Client: The target is a flavin reductase from a Bacteroidota bacterium. The site mixes charged side chains, nonpolar patches and exposed backbone, so how does a nanobody cover the greasy parts while satisfying the polar groups beside them?

Target sequence: MPMKSVKHFTGDDILALPKAYRRTLVNSLNGYKSLCLCGTMNVEGTPNLSLFNSVIHVGANPPLMGLLIRPDVVPRHTLTNMEATGAFTLNHVHEGIYHQAHQASARYPGDVSEFEAVGLSPEYSRLRAPYVGEARVKIGLVVQERHRILANQTLFVVGRVEEVFVPGDALRPDGFLDPERAGSLAGAALDGYYQGKRLARLSYAKPDHDIREIDTDADLPDLTFL

Starting nanobody: EVQLVESGGGLVQPGGSLRLSCAASGVTLSRYDVGWFRQAPGKGREFVATHLILSYGDRTNYADSVKGRFTISRDNAGNSVYLQMNSLRAEDTAVYYCLFLEIRVTIGGPPPKYWGQGTQVTVSS

Here is the predicted structure of the unmutated complex.
Amino acid sequence: MPMKSVKHFTGDDILALPKAYRRTLVNSLNGYKSLCLCGTMNVEGTPNLSLFNSVIHVGANPPLMGLLIRPDVVPRHTLTNMEATGAFTLNHVHEGIYHQAHQASARYPGDVSEFEAVGLSPEYSRLRAPYVGEARVKIGLVVQERHRILANQTLFVVGRVEEVFVPGDALRPDGFLDPERAGSLAGAALDGYYQGKRLARLSYAKPDHDIREIDTDADLPDLTFL
Amino acid sequence: EVQLVESGGGLVQPGGSLRLSCAASGVTLSRYDVGWFRQAPGKGREFVATHLILSYGDRTNYADSVKGRFTISRDNAGNSVYLQMNSLRAEDTAVYYCLFLEIRVTIGGPPPKYWGQGTQVTVSS
Repeated sequence: MPMKSVKHFTGDDILALPKAYRRTLVNSLNGYKSLCLCGTMNVEGTPNLSLFNSVIHVGANPPLMGLLIRPDVVPRHTLTNMEATGAFTLNHVHEGIYHQAHQASARYPGDVSEFEAVGLSPEYSRLRAPYVGEARVKIGLVVQERHRILANQTLFVVGRVEEVFVPGDALRPDGFLDPERAGSLAGAALDGYYQGKRLARLSYAKPDHDIREIDTDADLPDLTFL
Repeated sequence: EVQLVESGGGLVQPGGSLRLSCAASGVTLSRYDVGWFRQAPGKGREFVATHLILSYGDRTNYADSVKGRFTISRDNAGNSVYLQMNSLRAEDTAVYYCLFLEIRVTIGGPPPKYWGQGTQVTVSS
């Protein structure tokens, strides 16, 4: 292996990089990131929308997801709205809306709704937070916990899943929500958008057992979701 | 037809108290989030208090300028919403409006919202 083809950075090297280069490098170190549009609203019903790529699975029971929020980057209305209503939505980004989703990250004046500015439609259900009408996967959450990361004052917001809308053809018989069938994109760094292509689903790994490819795509009519 | 009628406004000295009422007709109040907003001359309408009905526990919110002094409450059986205002200050002078925001049960467009006609509160010595 040619060692000369490997780029190596120490922590001190990274701190010494030009600001824009360091930001791009460090943001791309996660590889592919979950992309979601986060919907919130104020007490008057004014909707807000922000794009996040730091969405985290926290647990299945209770069903918890997490969101990393940089207070100096995220518009103040997102956090203020979460505190006021206790609710937010996470909406997967697909190929038909990723331009609008990207534009929603722009800094709009406080009296402008990002939904209007980028041409996306708010939809409302049980929670006091708008869904993105054009999204195929929609997740409604109630704020449970907020944690401050002392190293850089990042907020980790934990939400409990209270409502989910998914395309029926993307939800497999075993409960797997197939992101490829849903058209869910992945992000990279701050400006990369990718369609994922599944290599395989594999059987549960056990010591001294061979893994198998799972072929469970046989669809039976399942009316429990209608 | 939904109708909201505020009452209880008036002239009061600094440090005094008032209780605003918002009587609703044409609705079942338990299907609505409710709130109070106010508008001073030459200014935009500003949030005062809300009481949200949520499946995971009701939530009340107050503007920082009124916390500890104002209390929102509702009487679903009597179809009425109240705002108890204590320790009033000159800066509380405004027209106060109640707001009803319908709670959706199925996904859809923006929920209907309804405003009252307003009641004047004047805090002056």

Consultant: We can weigh that by comparing each trial with the best design so far. All structures and binding effects here are computed, and only experiments could confirm them. Numbering is sequential along each chain and follows no antibody scheme.

Client: With R104I in the binder's CDR3 loop, would you call the result a stronger or weaker binder?

Consultant: Weaker, by prediction, so the starting design stays. Arg104 lies against the target's Tyr124 and Ser125, while the variant has no reliable placement. A short, branched isoleucine may lack arginine's reach, though there are no new contacts to check that against.

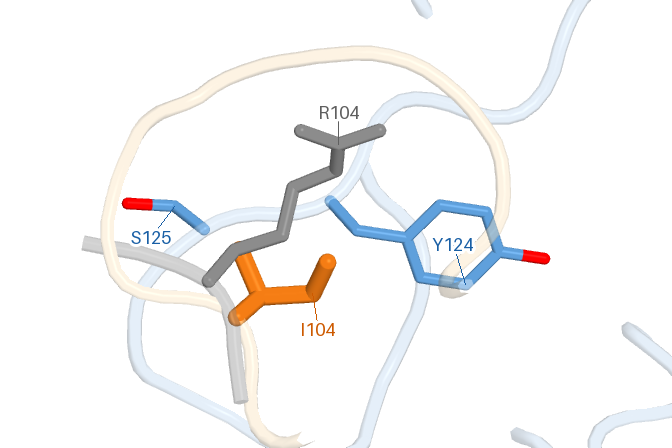
R104I beside target Tyr124 and Ser125, with the old side chain in gray, the new one in orange and target residues in blue. Dashes in these pictures mark polar contacts in a single prediction; only those that persist from model to model count as bonds in the text.

Client: Does L101I, also in CDR3, damage binding?

Consultant: It doesn't; predicted binding improves, and the mutation is kept. Leu101 rests against the target's Arg128 and hydrogen-bonds to it through the backbone. Ile101 retains only the packing, so the contacts don't explain the gain.

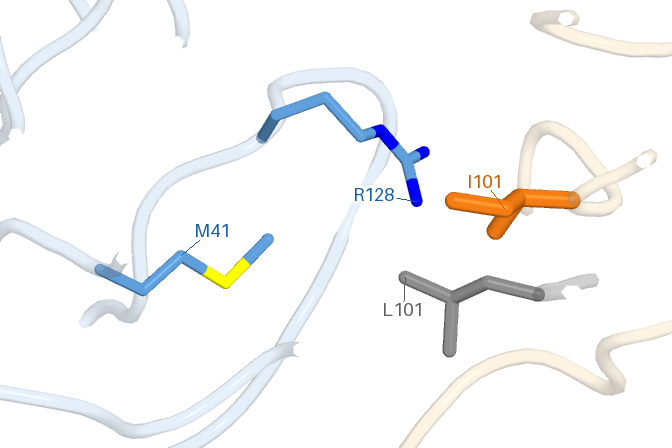
L101I with target Met41 and Arg128.

Client: If R59N in CDR2 were combined with I103W and I107F in CDR3, would binding suffer?

Consultant: Yes, predicted binding suffers badly, and all three are dropped. On the target, Gly86 and the Val143 backbone meet binder Arg59, Arg126 meets binder Ile103, and Glu123, Ser125, Tyr131 and Phe165 surround binder Ile107. The variant cannot be placed with confidence. Larger rings may crowd the interface, or asparagine may miss arginine's hydrogen bond, but no mutation can be singled out.

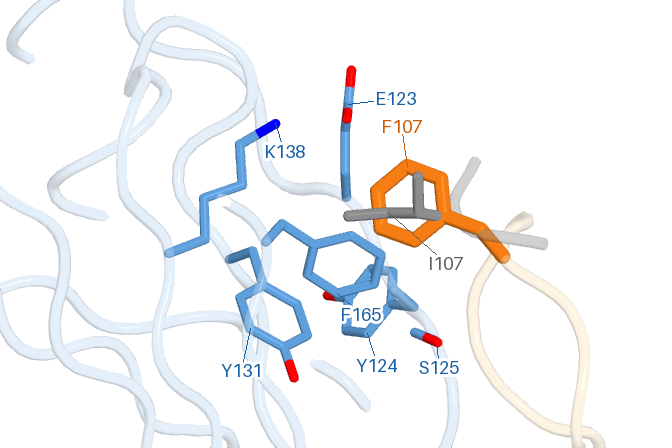
I107F among target Glu123, Ser125, Tyr131 and Phe165.

Client: Which better describes G109F in CDR3: stronger than the best design so far, or weaker?

Consultant: Much weaker in the prediction, so glycine stays. Gly109 only grazes the target's Tyr124, yet phenylalanine leaves no dependable binding arrangement. The loop may need glycine's small size or its freedom to adopt unusual backbone angles.

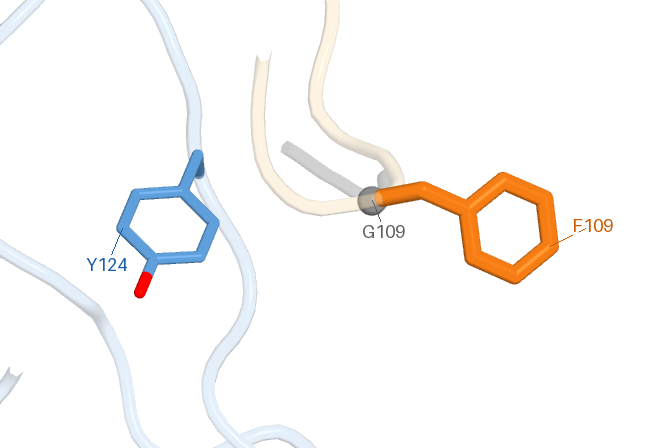
G109F near target Tyr124.

Client: Would D33A in CDR1 make a stronger or weaker candidate?

Consultant: Far weaker, the prediction suggests, and it is rejected. Asp33 forms a salt bridge with the target's Arg128, which alanine hardly reaches. The binder's Tyr56 gains contact with target Val142, but that apparently cannot replace the charge pair.

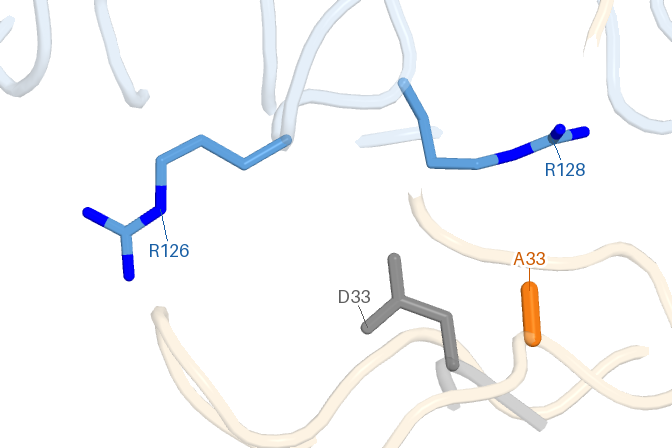
D33A with target Arg126 and Arg128.

Client: What do R104K, I107V and P110K together in CDR3 do to binding?

Consultant: Decline, and a steep one as modelled, so none is kept. Binder Arg104 and Pro110 both lean on target Tyr124, while binder Ile107 sits by target Tyr131 and Phe165. The variant's position is uncertain. Valine offers less nonpolar surface and lysine lacks proline's rigidity, but the three effects cannot be separated.

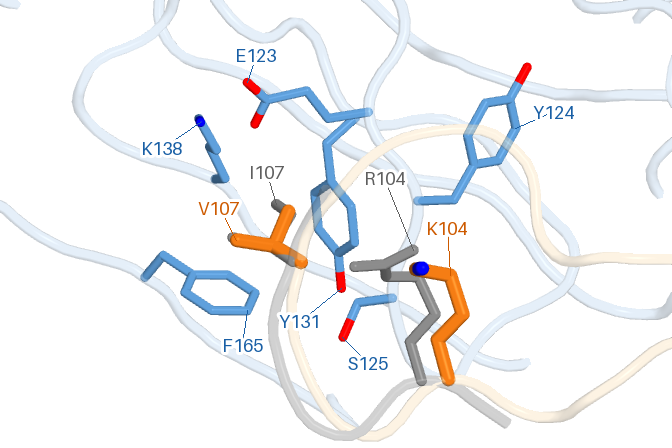
I107V and R104K with target Tyr124, Ser125, Tyr131 and Phe165.

Client: With D33N in CDR1 plus S55V and R59T in CDR2, is the binder stronger or weaker?

Consultant: Much weaker, as computed, and the set is discarded. The original residues supply, respectively, the salt bridge to target Arg128, hydrogen bonds to target Glu162 and a hydrogen bond to the target's Val143 backbone. No trustworthy complex emerges afterward. Losing a charge, a hydroxyl and a long donor at once plausibly removes too much polar pairing.

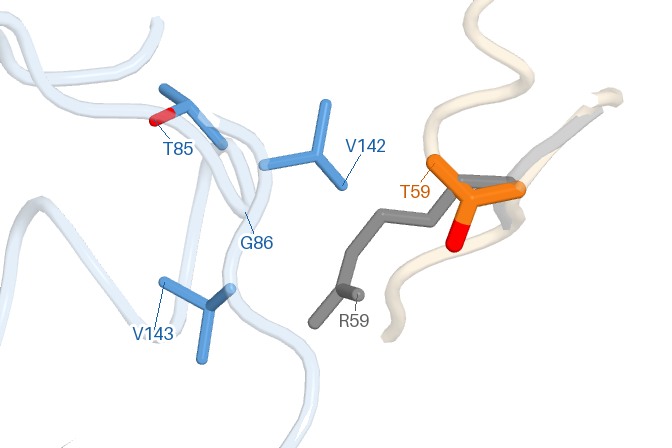
R59T near target Gly86 and Val143, with the variant laid onto the earlier design's pose.

Client: Assess whether L54K and S55D in CDR2, with G108Y in CDR3, damage binding.

Consultant: They do; predicted binding suffers greatly, so none carries forward. Binder Leu54 touches target Val142 and Glu162, binder Ser55 hydrogen-bonds to that glutamate, and binder Gly108 pairs backbone to backbone with target Tyr124. The variant has no convincing fit. Aspartate could repel the glutamate, lysine may suit the valine poorly, and tyrosine could distort the loop.

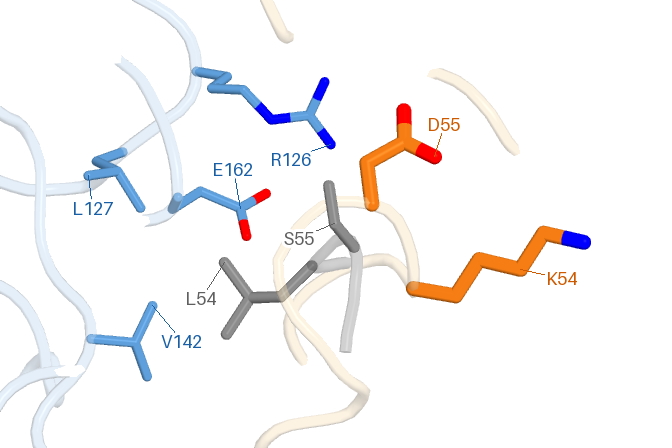
L54K and S55D near target Val142 and Glu162, with the variant laid onto the earlier design's pose.

Client: If I103V were made in CDR3, would binding suffer?

Consultant: No, it is expected to hold steady, and isoleucine stays. Ile103 contacts the target's Arg126, whereas valine contacts the target's Arg128. One small branched residue seems about as useful as the other here.

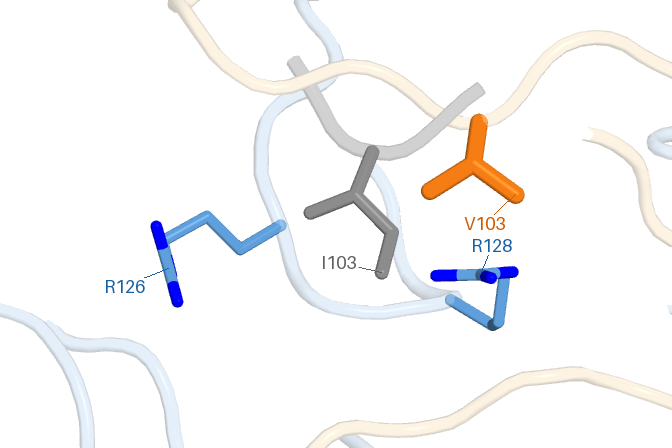
I103V with target Arg126 and Arg128.

Client: Is L52F, in CDR2, a stronger binder than the best design so far, or a weaker one?

Consultant: A stronger one by prediction, and it joins L101I. In this design Leu52 touches only target Arg128, while phenylalanine also reaches target Val43 and Thr85. The broader ring may cover more surface, although binder Ile101 loses its contact with that arginine.

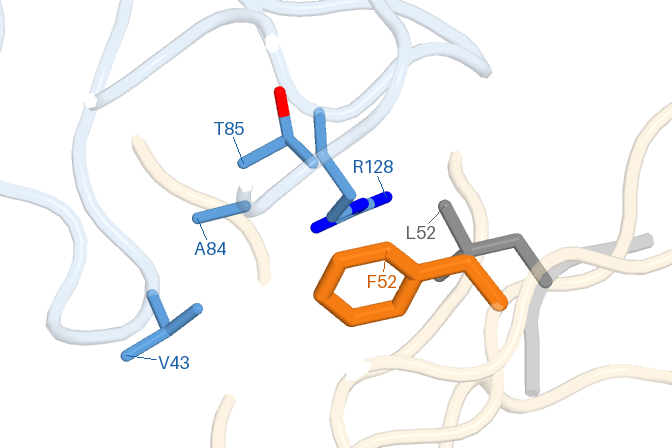
L52F with target Val43, Thr85 and Arg128.

Client: Would T50L and L54Y in CDR2, with T106S in CDR3, give a stronger or weaker candidate?

Consultant: Stronger, it seems from the prediction, and all three are kept. Leu54 touches target Val142; tyrosine keeps that, adds target Ala87 and Leu127, and hydrogen-bonds to the target's Thr85 backbone. Binder position 50 still meets target Val43, and position 106 still just brushes target Tyr124.

Elsewhere, binder Ser55 gains a backbone hydrogen bond to target Glu162, binder Ile101 recovers both interactions with target Arg128, and binder Phe37 loses target Glu44. Tyrosine's combination of ring and hydroxyl is an appealing explanation, but this trial doesn't isolate it.

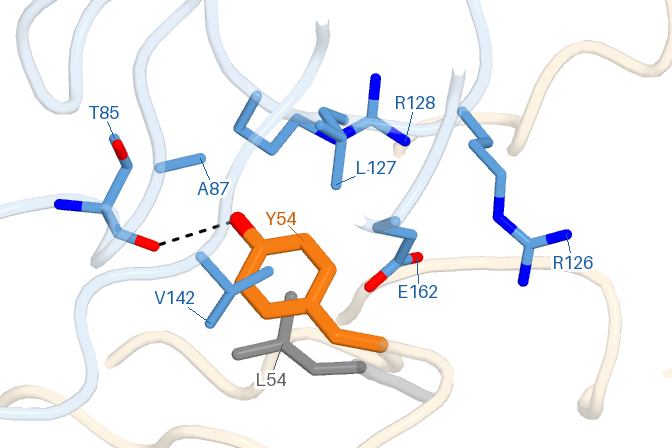
L54Y with target Thr85, Ala87, Leu127 and Val142.

Client: Give me a verdict on the effect of G108N in CDR3.

Consultant: Decline, predicted to be large, so glycine remains. Both residues make the same backbone hydrogen bond with target Tyr124, so contacts don't account for it. A side chain here may strain the loop.

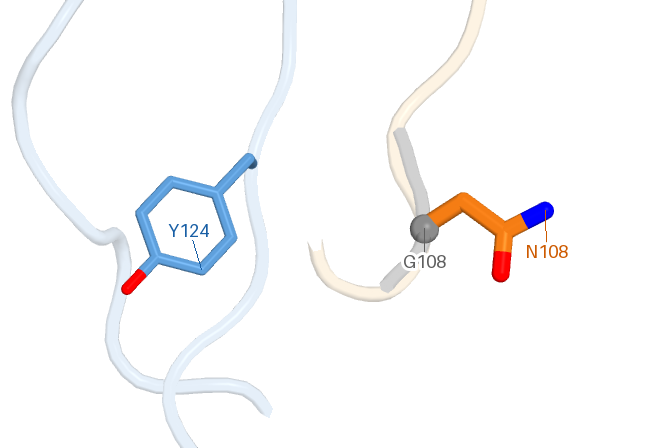
G108N beside target Tyr124.

Client: If I107L were made in CDR3, would you call it stronger or weaker?

Consultant: Neither; computed binding is comparable, and Ile107 stays. Leucine keeps the target's Glu123, Tyr131, Lys138 and Phe165, losing only Ser125. This patch appears to accept either shape of a similarly sized nonpolar residue.

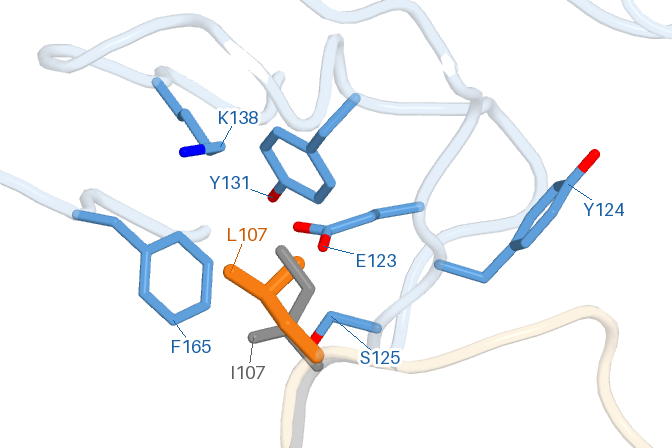
I107L among target Glu123, Tyr131, Lys138 and Phe165.

Client: Does the CDR2 reversal F52L damage binding?

Consultant: It doesn't; predicted binding is stable, though Phe52 is retained. Both residues now touch target Thr85 and Arg128. Binder Phe37 regains target Glu44, while binder Ile101 loses its backbone hydrogen bond to the arginine. Phenylalanine's earlier advantage may depend on its neighbors, which have since changed.

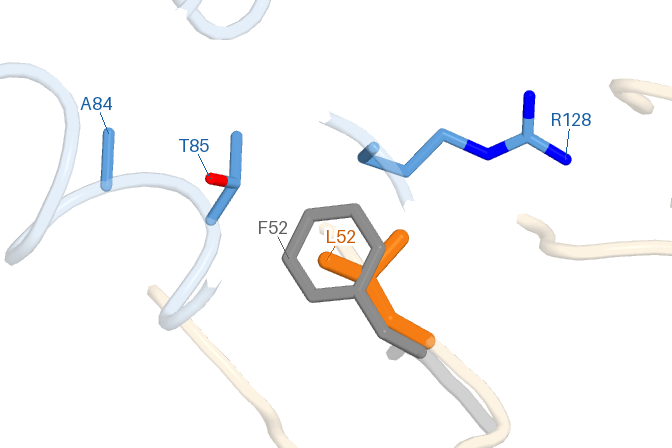
F52L with target Ala84, Thr85 and Arg128.

Client: If F52L came with R104V and I107R in CDR3, would binding suffer?

Consultant: Yes, severely in the prediction, so the set is dropped. Leu52 keeps its contacts and is neutral alone, which points toward the CDR3 pair. Val104 holds target Ser125 but loses Tyr124. Arg107 gains a salt bridge with target Glu123, yet loses the target's Ser125 and Tyr131 and brings positive charge near its Lys138. The new charge pair probably cannot offset lost packing and repulsion, though either mutation could dominate.

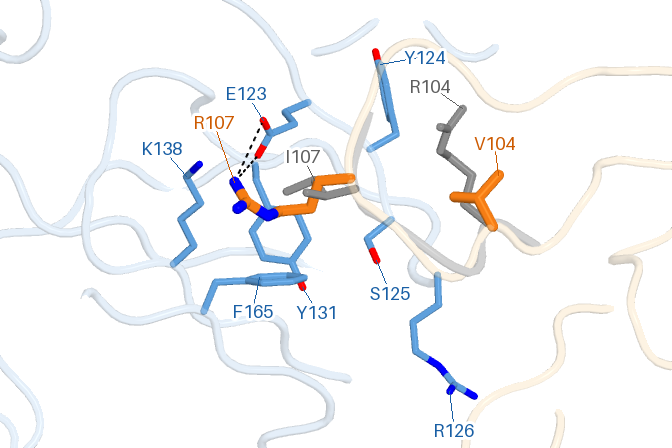
I107R and R104V with target Glu123, Tyr124, Tyr131 and Lys138.

Client: Which describes Y54K in CDR2, a stronger binder or a weaker one?

Consultant: A far weaker one, as modelled, so tyrosine stays. Lysine makes no lasting contact, giving up the target's Ala87, Leu127, Val142 and Thr85 backbone. Binder Ser55 also loses its hydrogen bonds to target Glu162, and binder Tyr56 its packing against target Arg160. This suggests that Tyr54 helps seat the neighboring stretch of CDR2.

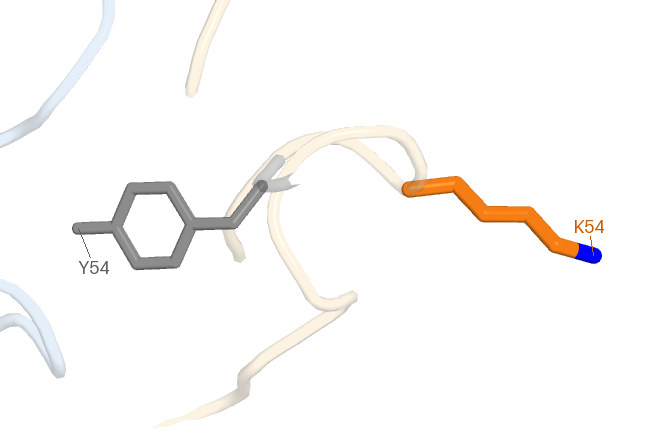
Y54K, with the old binder laid onto the new pose.

Client: Would F52Y in CDR2 be a stronger or weaker candidate?

Consultant: Neither; it is predicted to be equivalent, and phenylalanine stays. Both rings rest against target Thr85 and Arg128, and the added hydroxyl finds no new partner on the target.

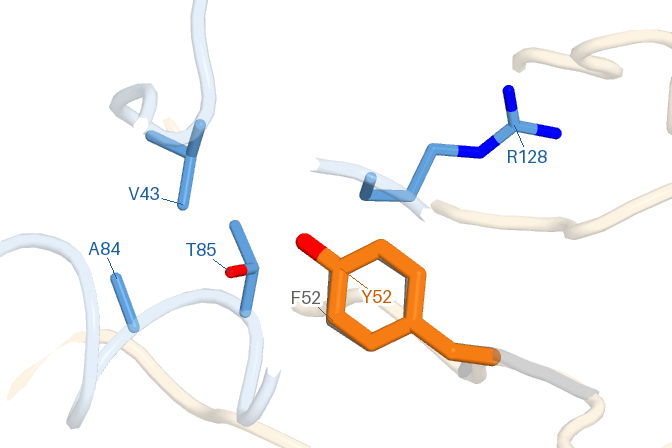
F52Y with target Val43, Ala84, Thr85 and Arg128.

Client: Which design comes out best overall?

Consultant: The one carrying T50L, L52F, L54Y, L101I and T106S. It is predicted to bind far better than the start, with a confidently modelled interface.

Its sequence: EVQLVESGGGLVQPGGSLRLSCAASGVTLSRYDVGWFRQAPGKGREFVALHFIYSYGDRTNYADSVKGRFTISRDNAGNSVYLQMNSLRAEDTAVYYCLFIEIRVSIGGPPPKYWGQGTQVTVSS

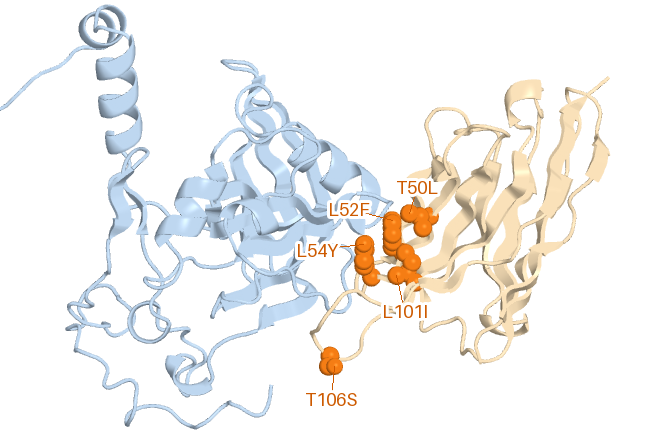
The whole final complex, with the target in pale blue, the binder in pale orange and side chains that differ from the start as orange spheres.

Client: So what does this target want from a binder?

Consultant: The predictions favor a negative charge at binder position 33, paired with target Arg128, with Ile101 and the binder's nearby backbone engaging the same arginine. In CDR2 they favor tyrosine at 54, combining nonpolar packing with a hydrogen bond, and accept leucine, phenylalanine or tyrosine at 52 in the final setting. Binder Ser55 and Arg59 supply hydrogen bonds, and binder Phe37, Phe47 and Leu50 cover target Val43, though none of these is tested alone.

In CDR3 they favor isoleucine or leucine at 107 against target Tyr131 and Phe165, isoleucine or valine at 103, arginine at 104, and glycines at 108 and 109 beside target Tyr124. They argue against removing the charge at 33, putting lysine at 54, swapping the arginine at 104 for a short branched residue, or enlarging either glycine. Arginine or phenylalanine at 107 also looks risky, although that evidence comes only from combined mutations.